# Designing a minibinder for a charged patch on a TonB domain

How do you grip a protein surface covered in charges? Water already solvates those groups well, so a binder has to offer good replacements for the water it pushes aside, while making use of whatever nonpolar surface lies between them.

That is the problem at this largely helical site on a TonB C-terminal domain-containing protein from Denitratisoma sp. DHT3. Our 72-residue minibinder faces it mainly with two helices. All structures and outcomes here are model predictions, untested at the bench.

Target sequence: MAPLVPAPSEPMAIHHAPQPPVAATSVARQADAASAPIVTAARFDADYLRNPTPAYPPASRRFNEEGSVLLRVLVSAGGSPLRVEVRQGSGYRRLDEAAREAVARWRFVPARLGAEPVEAWVEVPVEFSLAS

Starting binder: GRILEYEFEVELPADSFAAFDAYADEIWEELGFDDPDVEYDFYEQLFDQWEEQREYYDGIATFTFNVRLDVQ

Computed backbone of the complex, before any changes:
């Protein structure tokens, strides 16, 4: 390869013109610089969304099953739930499934990166309690 | 105890837990047993089978449940 030693002549005003700013595109350095753009998380609790509370399964009421389900929801840039996963179950599969089914029909305010709506995960806690 | 075996067939929307749960409740009421341990076992067996079958269905589908109860 001709990294061979070039003729020394030109002061090569060289080194000045081909400013090598490109190394700045190194991915590793940019990972550091990418910390903390303004991120607004997706939301599900605004009154205008009209998200109904999950229905209490009848069998769960009969067995006195109670608990909290922590769901993880992938919300589209348009505010639709694309995936609903149980991140931490209540200990009762009926409650977990009731929560998943209800939240799959919810509407969301999408997450934003700056002003741009983006697809993002959001955690949704659902509580089942028999206390009236 | 006495072992009883039942087979149920029903058309349900595959993506609705609520429809399944309502059916399970209806069947339990029709069986007429009054033993909480038997009731719990019944619902667990149905849930296991519903959960397994719904993976293969879209829309309205025929579910088959086979239940084995150990009654007093």
């Amino acid at each position: 390869m001709a990294p061979l030693v070039p003729a020394p002549s030109e002061p090569m005003a060289i080194h000045h013109a081909p400013q090598p700013p490109v190394a700045a595109t190194s991915v590793a350095r940019q990972a550091d610089a990418a910390s903390a753009p303004i991120v607004t998380a997706a939301r599900f609790d605004a009154d205008y969304l009209r998200n109904p509370t999950p229905a209490y399964p009848p069998a769960s009421r009969r067995f006195n099953e109670e608990g909290s389900v922590l769901l993880r929801v992938l919300v589209s840039a348009g505010g639709s739930p694309l995936r609903v996963e149980v991140r931490q179950g209540s200990g009762y599969r009926r409650l977990d499934e009731a929560a998943r089914e209800a939240v799959a029909r919810w509407r969301f305010v999408p997450a934003r990166l700056g002003a741009e709506p983006v697809e993002a995960w959001v955690e949704v806690p659902v509580e089942f309690s028999l206390a009236s | 105890g006495r072992i009883l075996e039942y087979e149920f067939e029903v058309e349900l929307p595959a993506d609705s837990f609520a429809a399944f749960d309502a059916y399970a409740d209806e069947i339990w009421e029709e069986l007429g047993f009054d033993d909480p341990d038997v009731e719990y076992d019944f619902y667990e067996q149905l849930f296991d089978q519903w959960e397994e079958q719904r993976e293969y269905y879209d829309g309205i589908a025929t579910f088959t449940f086979n239940v084995r109860l150990d009654v007093q």

Each candidate is made from the running best and compared with it, beginning with the starting binder. Edits always refer to binder residues.

## 1. Tyr40Trp and Trp50Arg

In the binder's second helix, Tyr40 rests against the target's Phe63, and Trp50 against its Glu97. With Tyr40Trp and Trp50Arg, predicted binding comes out far weaker than for the running best.

No reliable complex emerges. Extra bulk at 40 or the loss of the broad ring at 50 could be responsible.

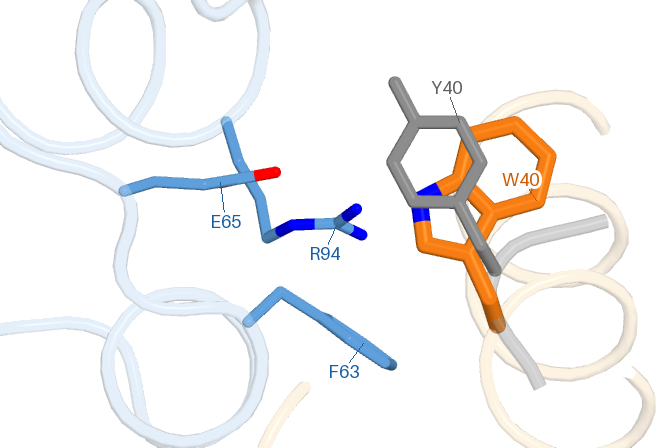
Tyr40Trp near the target's Phe63, Glu65 and Arg94, with the old side chain in gray, the new one in orange and target residues in blue. Each close-up shows one of several predicted models, with close polar atoms joined by dashes; only those that persist from model to model count as bonds in the text.

## 2. Glu39Leu

Glu39, also in the second helix, forms a salt bridge with the target's Arg62 and leans on Phe63. Given Glu39Leu, the variant is expected to roughly equal the running best in binding.

Leucine gives up the bridge but keeps the Phe63 contact, suggesting the charge is dispensable. The edit is not kept.

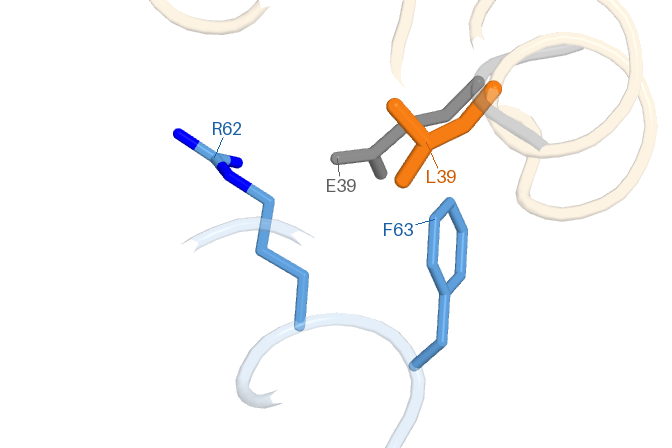
Glu39Leu beside the target's Arg62 and Phe63.

## 3. Ala18Leu and Glu44Leu

Ala18, in the first helix, hydrogen-bonds through its backbone to the target's Glu101. Glu44, in the second, pairs with the target's Arg93 and Arg94. With Ala18Leu and Glu44Leu applied, predicted binding is reduced.

Leu18 retains the backbone bond and adds packing against Glu101, while Leu44 only grazes Arg94. The lost salt bridges are a plausible cause, though neither edit is tested alone.

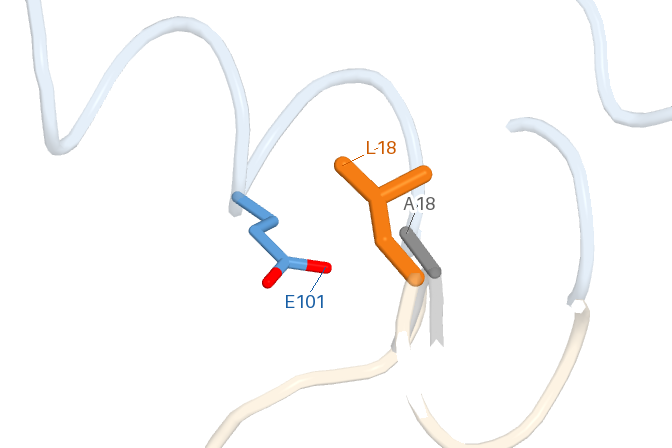
Ala18Leu next to the target's Glu101.

## 4. Glu44Leu and Asp48Glu

Glu44 bridges to the target's Arg93 and Arg94, and Asp48, a helical turn along, also pairs with Arg93. The modelled verdict on Glu44Leu with Asp48Glu: binding is much worse.

The binder finds no convincing placement. Both candidates carrying Leu44 have lost ground, hinting that these arginines favor an acid there.

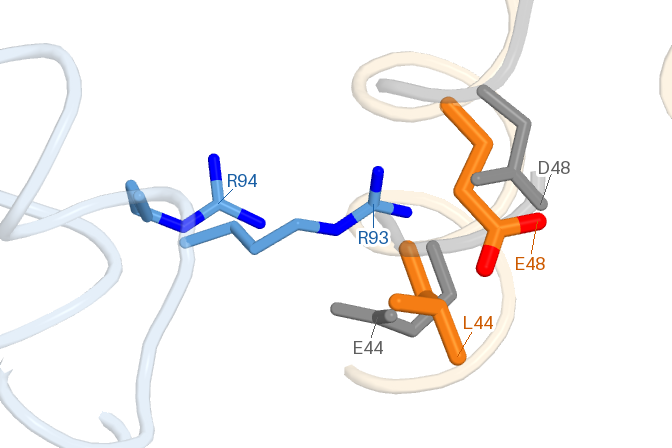
Glu44Leu and Asp48Glu with the target's Arg93 and Arg94.

## 5. Asp21Glu

Asp21, in the first helix, just brushes the target's Pro57, Pro58 and Ala59. With Asp21Glu, computed binding comes out stronger than for the running best.

Glu21 packs against Pro57, probably helped by its extra methylene group. The binder also shifts, bringing its Tyr43 against the target's Arg62 and breaking the hydrogen bond from its Ser16 to Glu101. This becomes the running best.

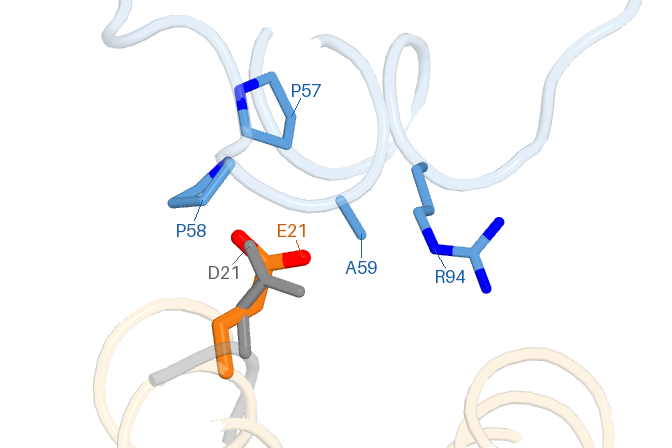
Asp21Glu among the target's Pro57, Pro58, Ala59 and Arg94.

## 6. Phe17Trp

Phe17, at the start of the first helix, nestles among the target's Pro57, Arg94, Glu97 and Ala98, with its backbone bonded to Glu101. Given Phe17Trp, the variant is expected to fall far short of the running best.

There is no trustworthy pose to inspect. The larger ring may not fit with the surrounding side chains as they stand.

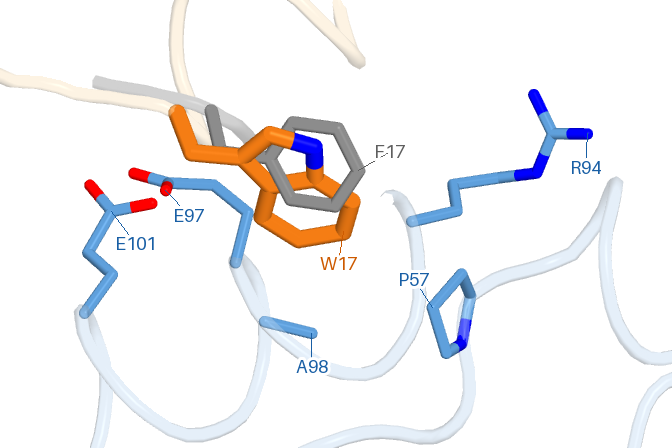
Phe17Trp amid the target's Pro57, Arg94, Glu97, Ala98 and Glu101.

## 7. Ala18Asp and Phe47Leu

Ala18 offers its backbone to the target's Glu101, while Phe47, in the second helix, lies against Arg93 and Arg94. With Ala18Asp and Phe47Leu applied, predicted binding is sharply reduced.

The docking becomes uncertain. Asp18 would put a negative charge beside Glu101, so repulsion is one possibility, but this pair cannot assign blame.

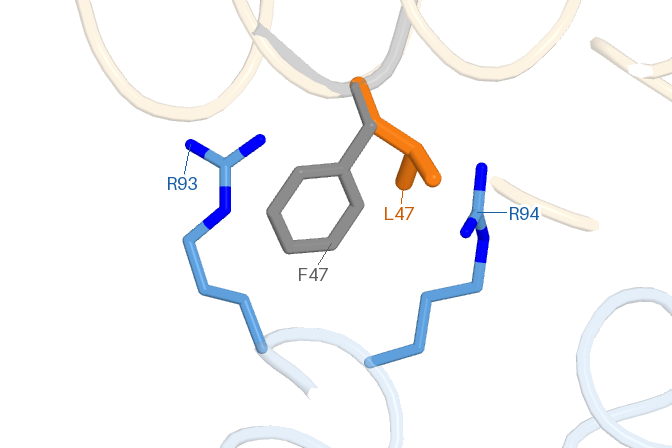
Phe47Leu by the target's Arg93 and Arg94, with the variant laid onto the earlier design's pose.

## 8. Phe17Arg

Phe17's ring touches the target's Pro57 and Ala98 as well as the charged Arg94 and Glu97. The modelled verdict on Phe17Arg: binding is far worse.

No dependable complex forms in the model. Although acids are nearby, arginine probably replaces the ring's packing poorly, and it brings a like charge toward Arg94.

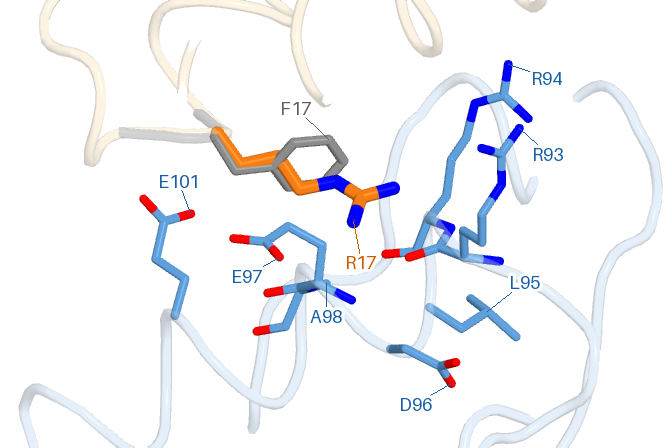
Phe17Arg near the target's Arg93 to Ala98 and Glu101, overlaid on the earlier design's pose.

## 9. Phe17Lys and Phe47Glu

Phe17 and Phe47, on different binder helices, both press on the target's Arg94, and Phe47 also meets Arg93. With Phe17Lys and Phe47Glu, predicted binding comes out much weaker than for the running best.

The pose is unresolved. Opposite charges are available for both new residues, but pairing with them may not repay the loss of nonpolar packing.

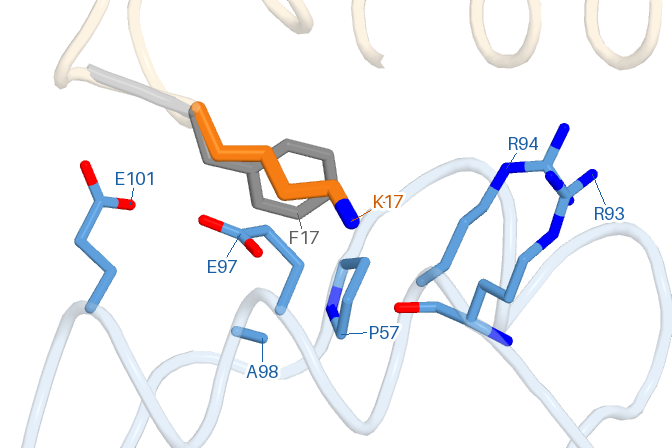
Phe17Lys near the target's Pro57, Arg93, Arg94, Glu97, Ala98 and Glu101, superposed on the earlier design's pose.

## 10. Glu21Met and Asp25Glu

Along the first helix, Glu21 sits on the target's Pro57 and Asp25 pairs with Arg62. Given Glu21Met and Asp25Glu, the variant is expected to fall short of the running best.

Met21 packs on Arg94 instead, while Glu25 keeps the salt bridge and adds a hydrogen bond to Ala59's backbone. The binder moves, separating its Phe17 from Pro57 and its Tyr43 from Arg62. Those losses may outweigh the gains, even though binder Glu44 moves clear of the like-charged target Glu65.

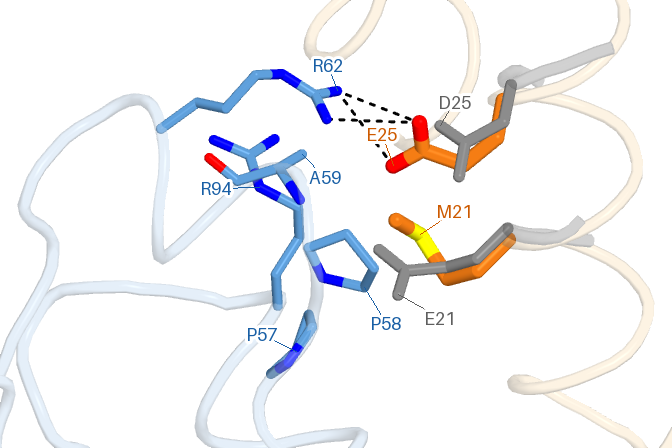
Glu21Met and Asp25Glu with the target's Pro57, Pro58, Ala59, Arg62 and Arg94.

## 11. Phe47Leu

Phe47 lies across the target's Arg93 and Arg94. With Phe47Leu applied alone, predicted binding is about maintained.

The pose shifts, but leucine packs on the same arginines, so an aromatic ring seems unnecessary. This points to Asp18, alone or in combination, as the trouble in candidate 7. The running best is unchanged.

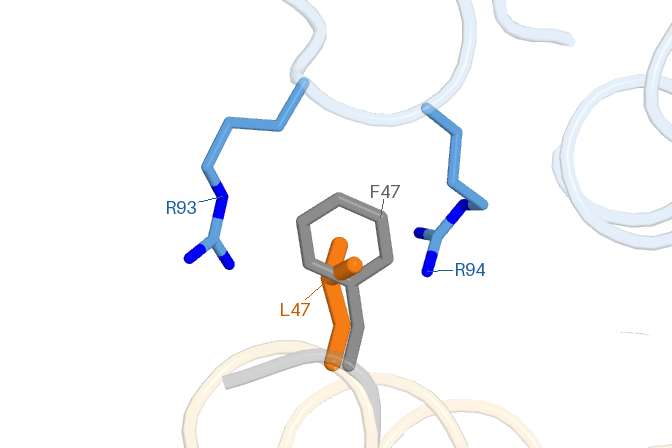
Phe47Leu against the target's Arg93 and Arg94.

## 12. Ala18Ser

Ala18 reaches the target's Glu101 only through its backbone. The modelled verdict on Ala18Ser: binding is improved.

Serine preserves that bond and adds one from its hydroxyl, and the binder's Ser16 regains its own bond to Glu101. A small, neutral donor appears well matched to this carboxylate. Ser18 joins Glu21 in the running best.

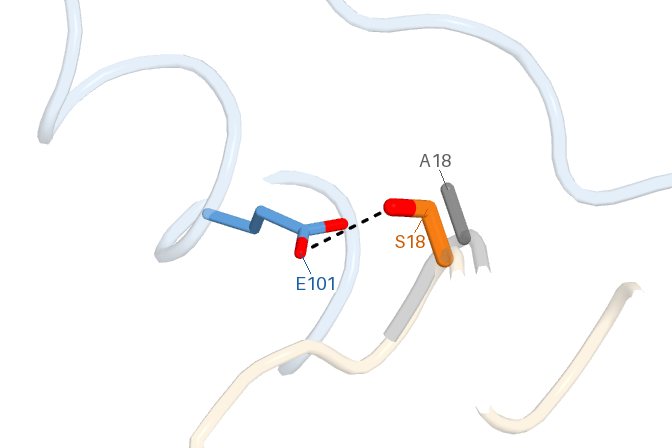
Ala18Ser beside the target's Glu101.

## 13. Phe17Trp and Phe47Leu

Phe17 sits among the target's Pro57, Arg94, Glu97 and Ala98, and Phe47 against Arg93 and Arg94. With Phe17Trp and Phe47Leu together, computed binding comes out stronger than for the running best.

Trp17 trades packing on Pro57 for packing on Glu101 and retains its other contacts. Leu47 stays on both arginines, and the binder's Glu51 now packs against Arg93. Both edits are carried forward.

Why the contrast with candidate 6? The smaller Leu47 may make room for tryptophan, but Ser18 has also arrived since then, and either could matter.

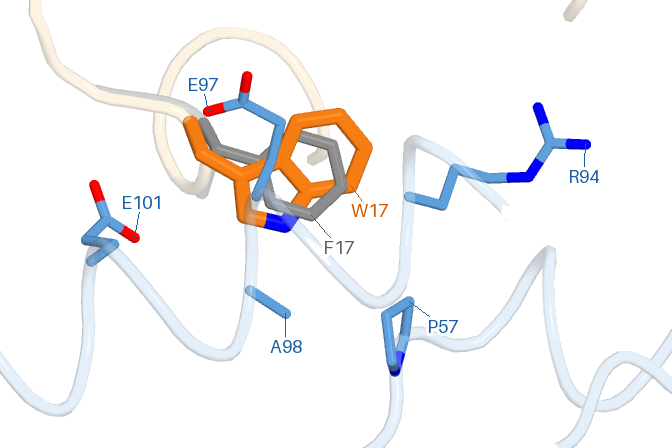
Phe17Trp with the target's Pro57, Arg94, Glu97, Ala98 and Glu101.

## 14. Tyr40Phe

Tyr40 stacks against the target's Phe63. Given Tyr40Phe, the variant is expected to bind about as well as the running best.

The ring contact survives, so the hydroxyl seems to contribute little. Tyr40 stays.

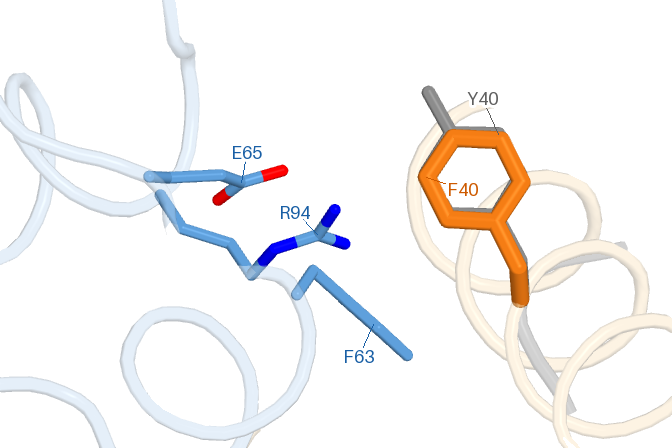
Tyr40Phe near the target's Phe63, Glu65 and Arg94.

## 15. Glu39Pro and Tyr43Phe

Glu39 pairs with the target's Arg62 and touches Phe63. Tyr43, a turn away, packs on Ala59 and Phe63 and hydrogen-bonds to Arg62. With Glu39Pro and Tyr43Phe applied, predicted binding is greatly reduced.

No credible pose remains. Proline may distort the second helix, and together the edits remove both residues' polar links to Arg62.

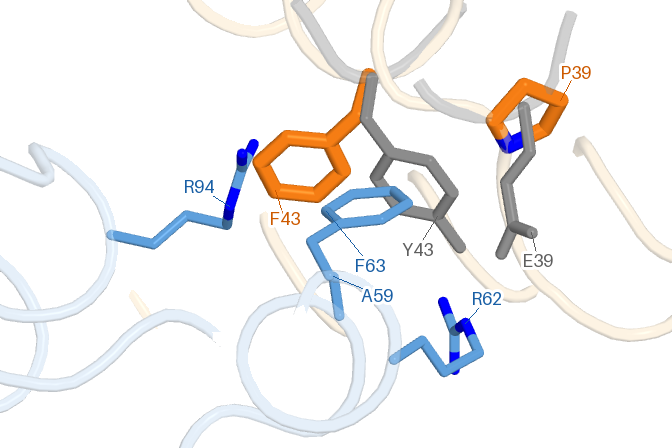
Glu39Pro and Tyr43Phe by the target's Ala59, Arg62, Phe63 and Arg94, placed on the earlier design's pose.

## 16. Glu21Tyr

Glu21 rests on the target's Pro57. The modelled verdict on Glu21Tyr: binding is much worse.

The model cannot place the binder with confidence, so contacts offer no explanation. A bulky, rigid ring may crowd this spot.

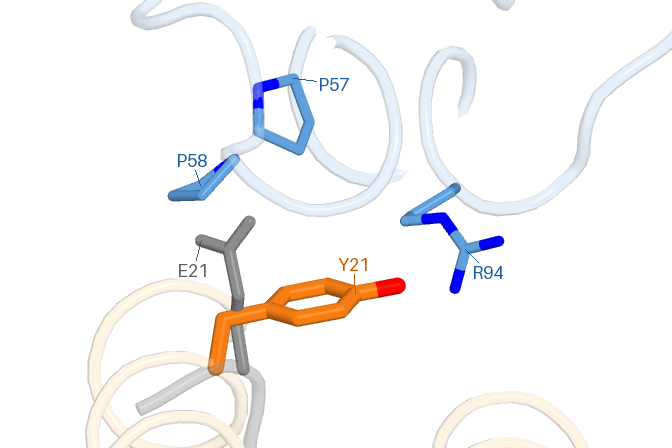
Glu21Tyr near the target's Pro57, Pro58 and Arg94.

## What this target wants

The best design is candidate 13, carrying Phe17Trp, Ala18Ser, Asp21Glu and Phe47Leu. Its interface is confidently modelled, and it is predicted to bind far better than the starting binder.

Final binder: GRILEYEFEVELPADSWSAFEAYADEIWEELGFDDPDVEYDFYEQLLDQWEEQREYYDGIATFTFNVRLDVQ

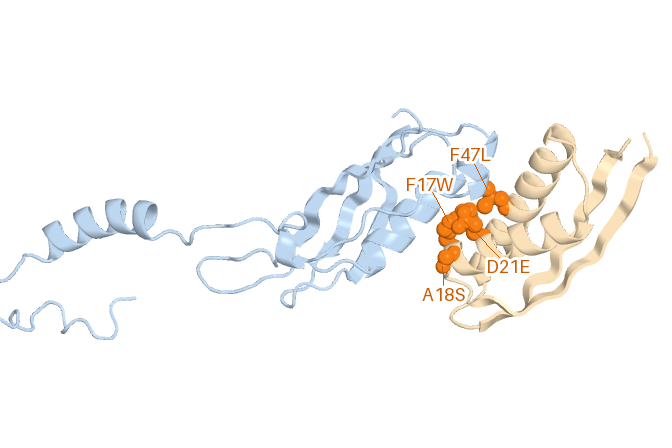
The final complex, with the target in pale blue, the binder in pale orange and side chains that differ from the start as orange spheres.

On the binder's first helix, the predictions favor an aromatic ring at 17 against the target's Arg94, Glu97 and Ala98, with tryptophan preferred only in the company of Ser18 and Leu47. They favor serine at 18, joining Ser16 around the target's Glu101, and glutamate at 21 against Pro57.

On the second helix, they support tyrosine or phenylalanine at 40 for the target's Phe63, and a hydrophobic residue at 47 for Arg93 and Arg94. The favored design also retains Asp25 and Tyr43 for the target's Arg62, acids at 44, 48 and 51 for Arg93, and Trp50 and Arg54 for Glu97, though none of these was changed alone. The charge at 39 appears optional.

The predictions argue against a positive charge at 17 and tyrosine at 21. On the weaker evidence of paired edits, they also discourage aspartate at 18, proline at 39 and removing the acid at 44.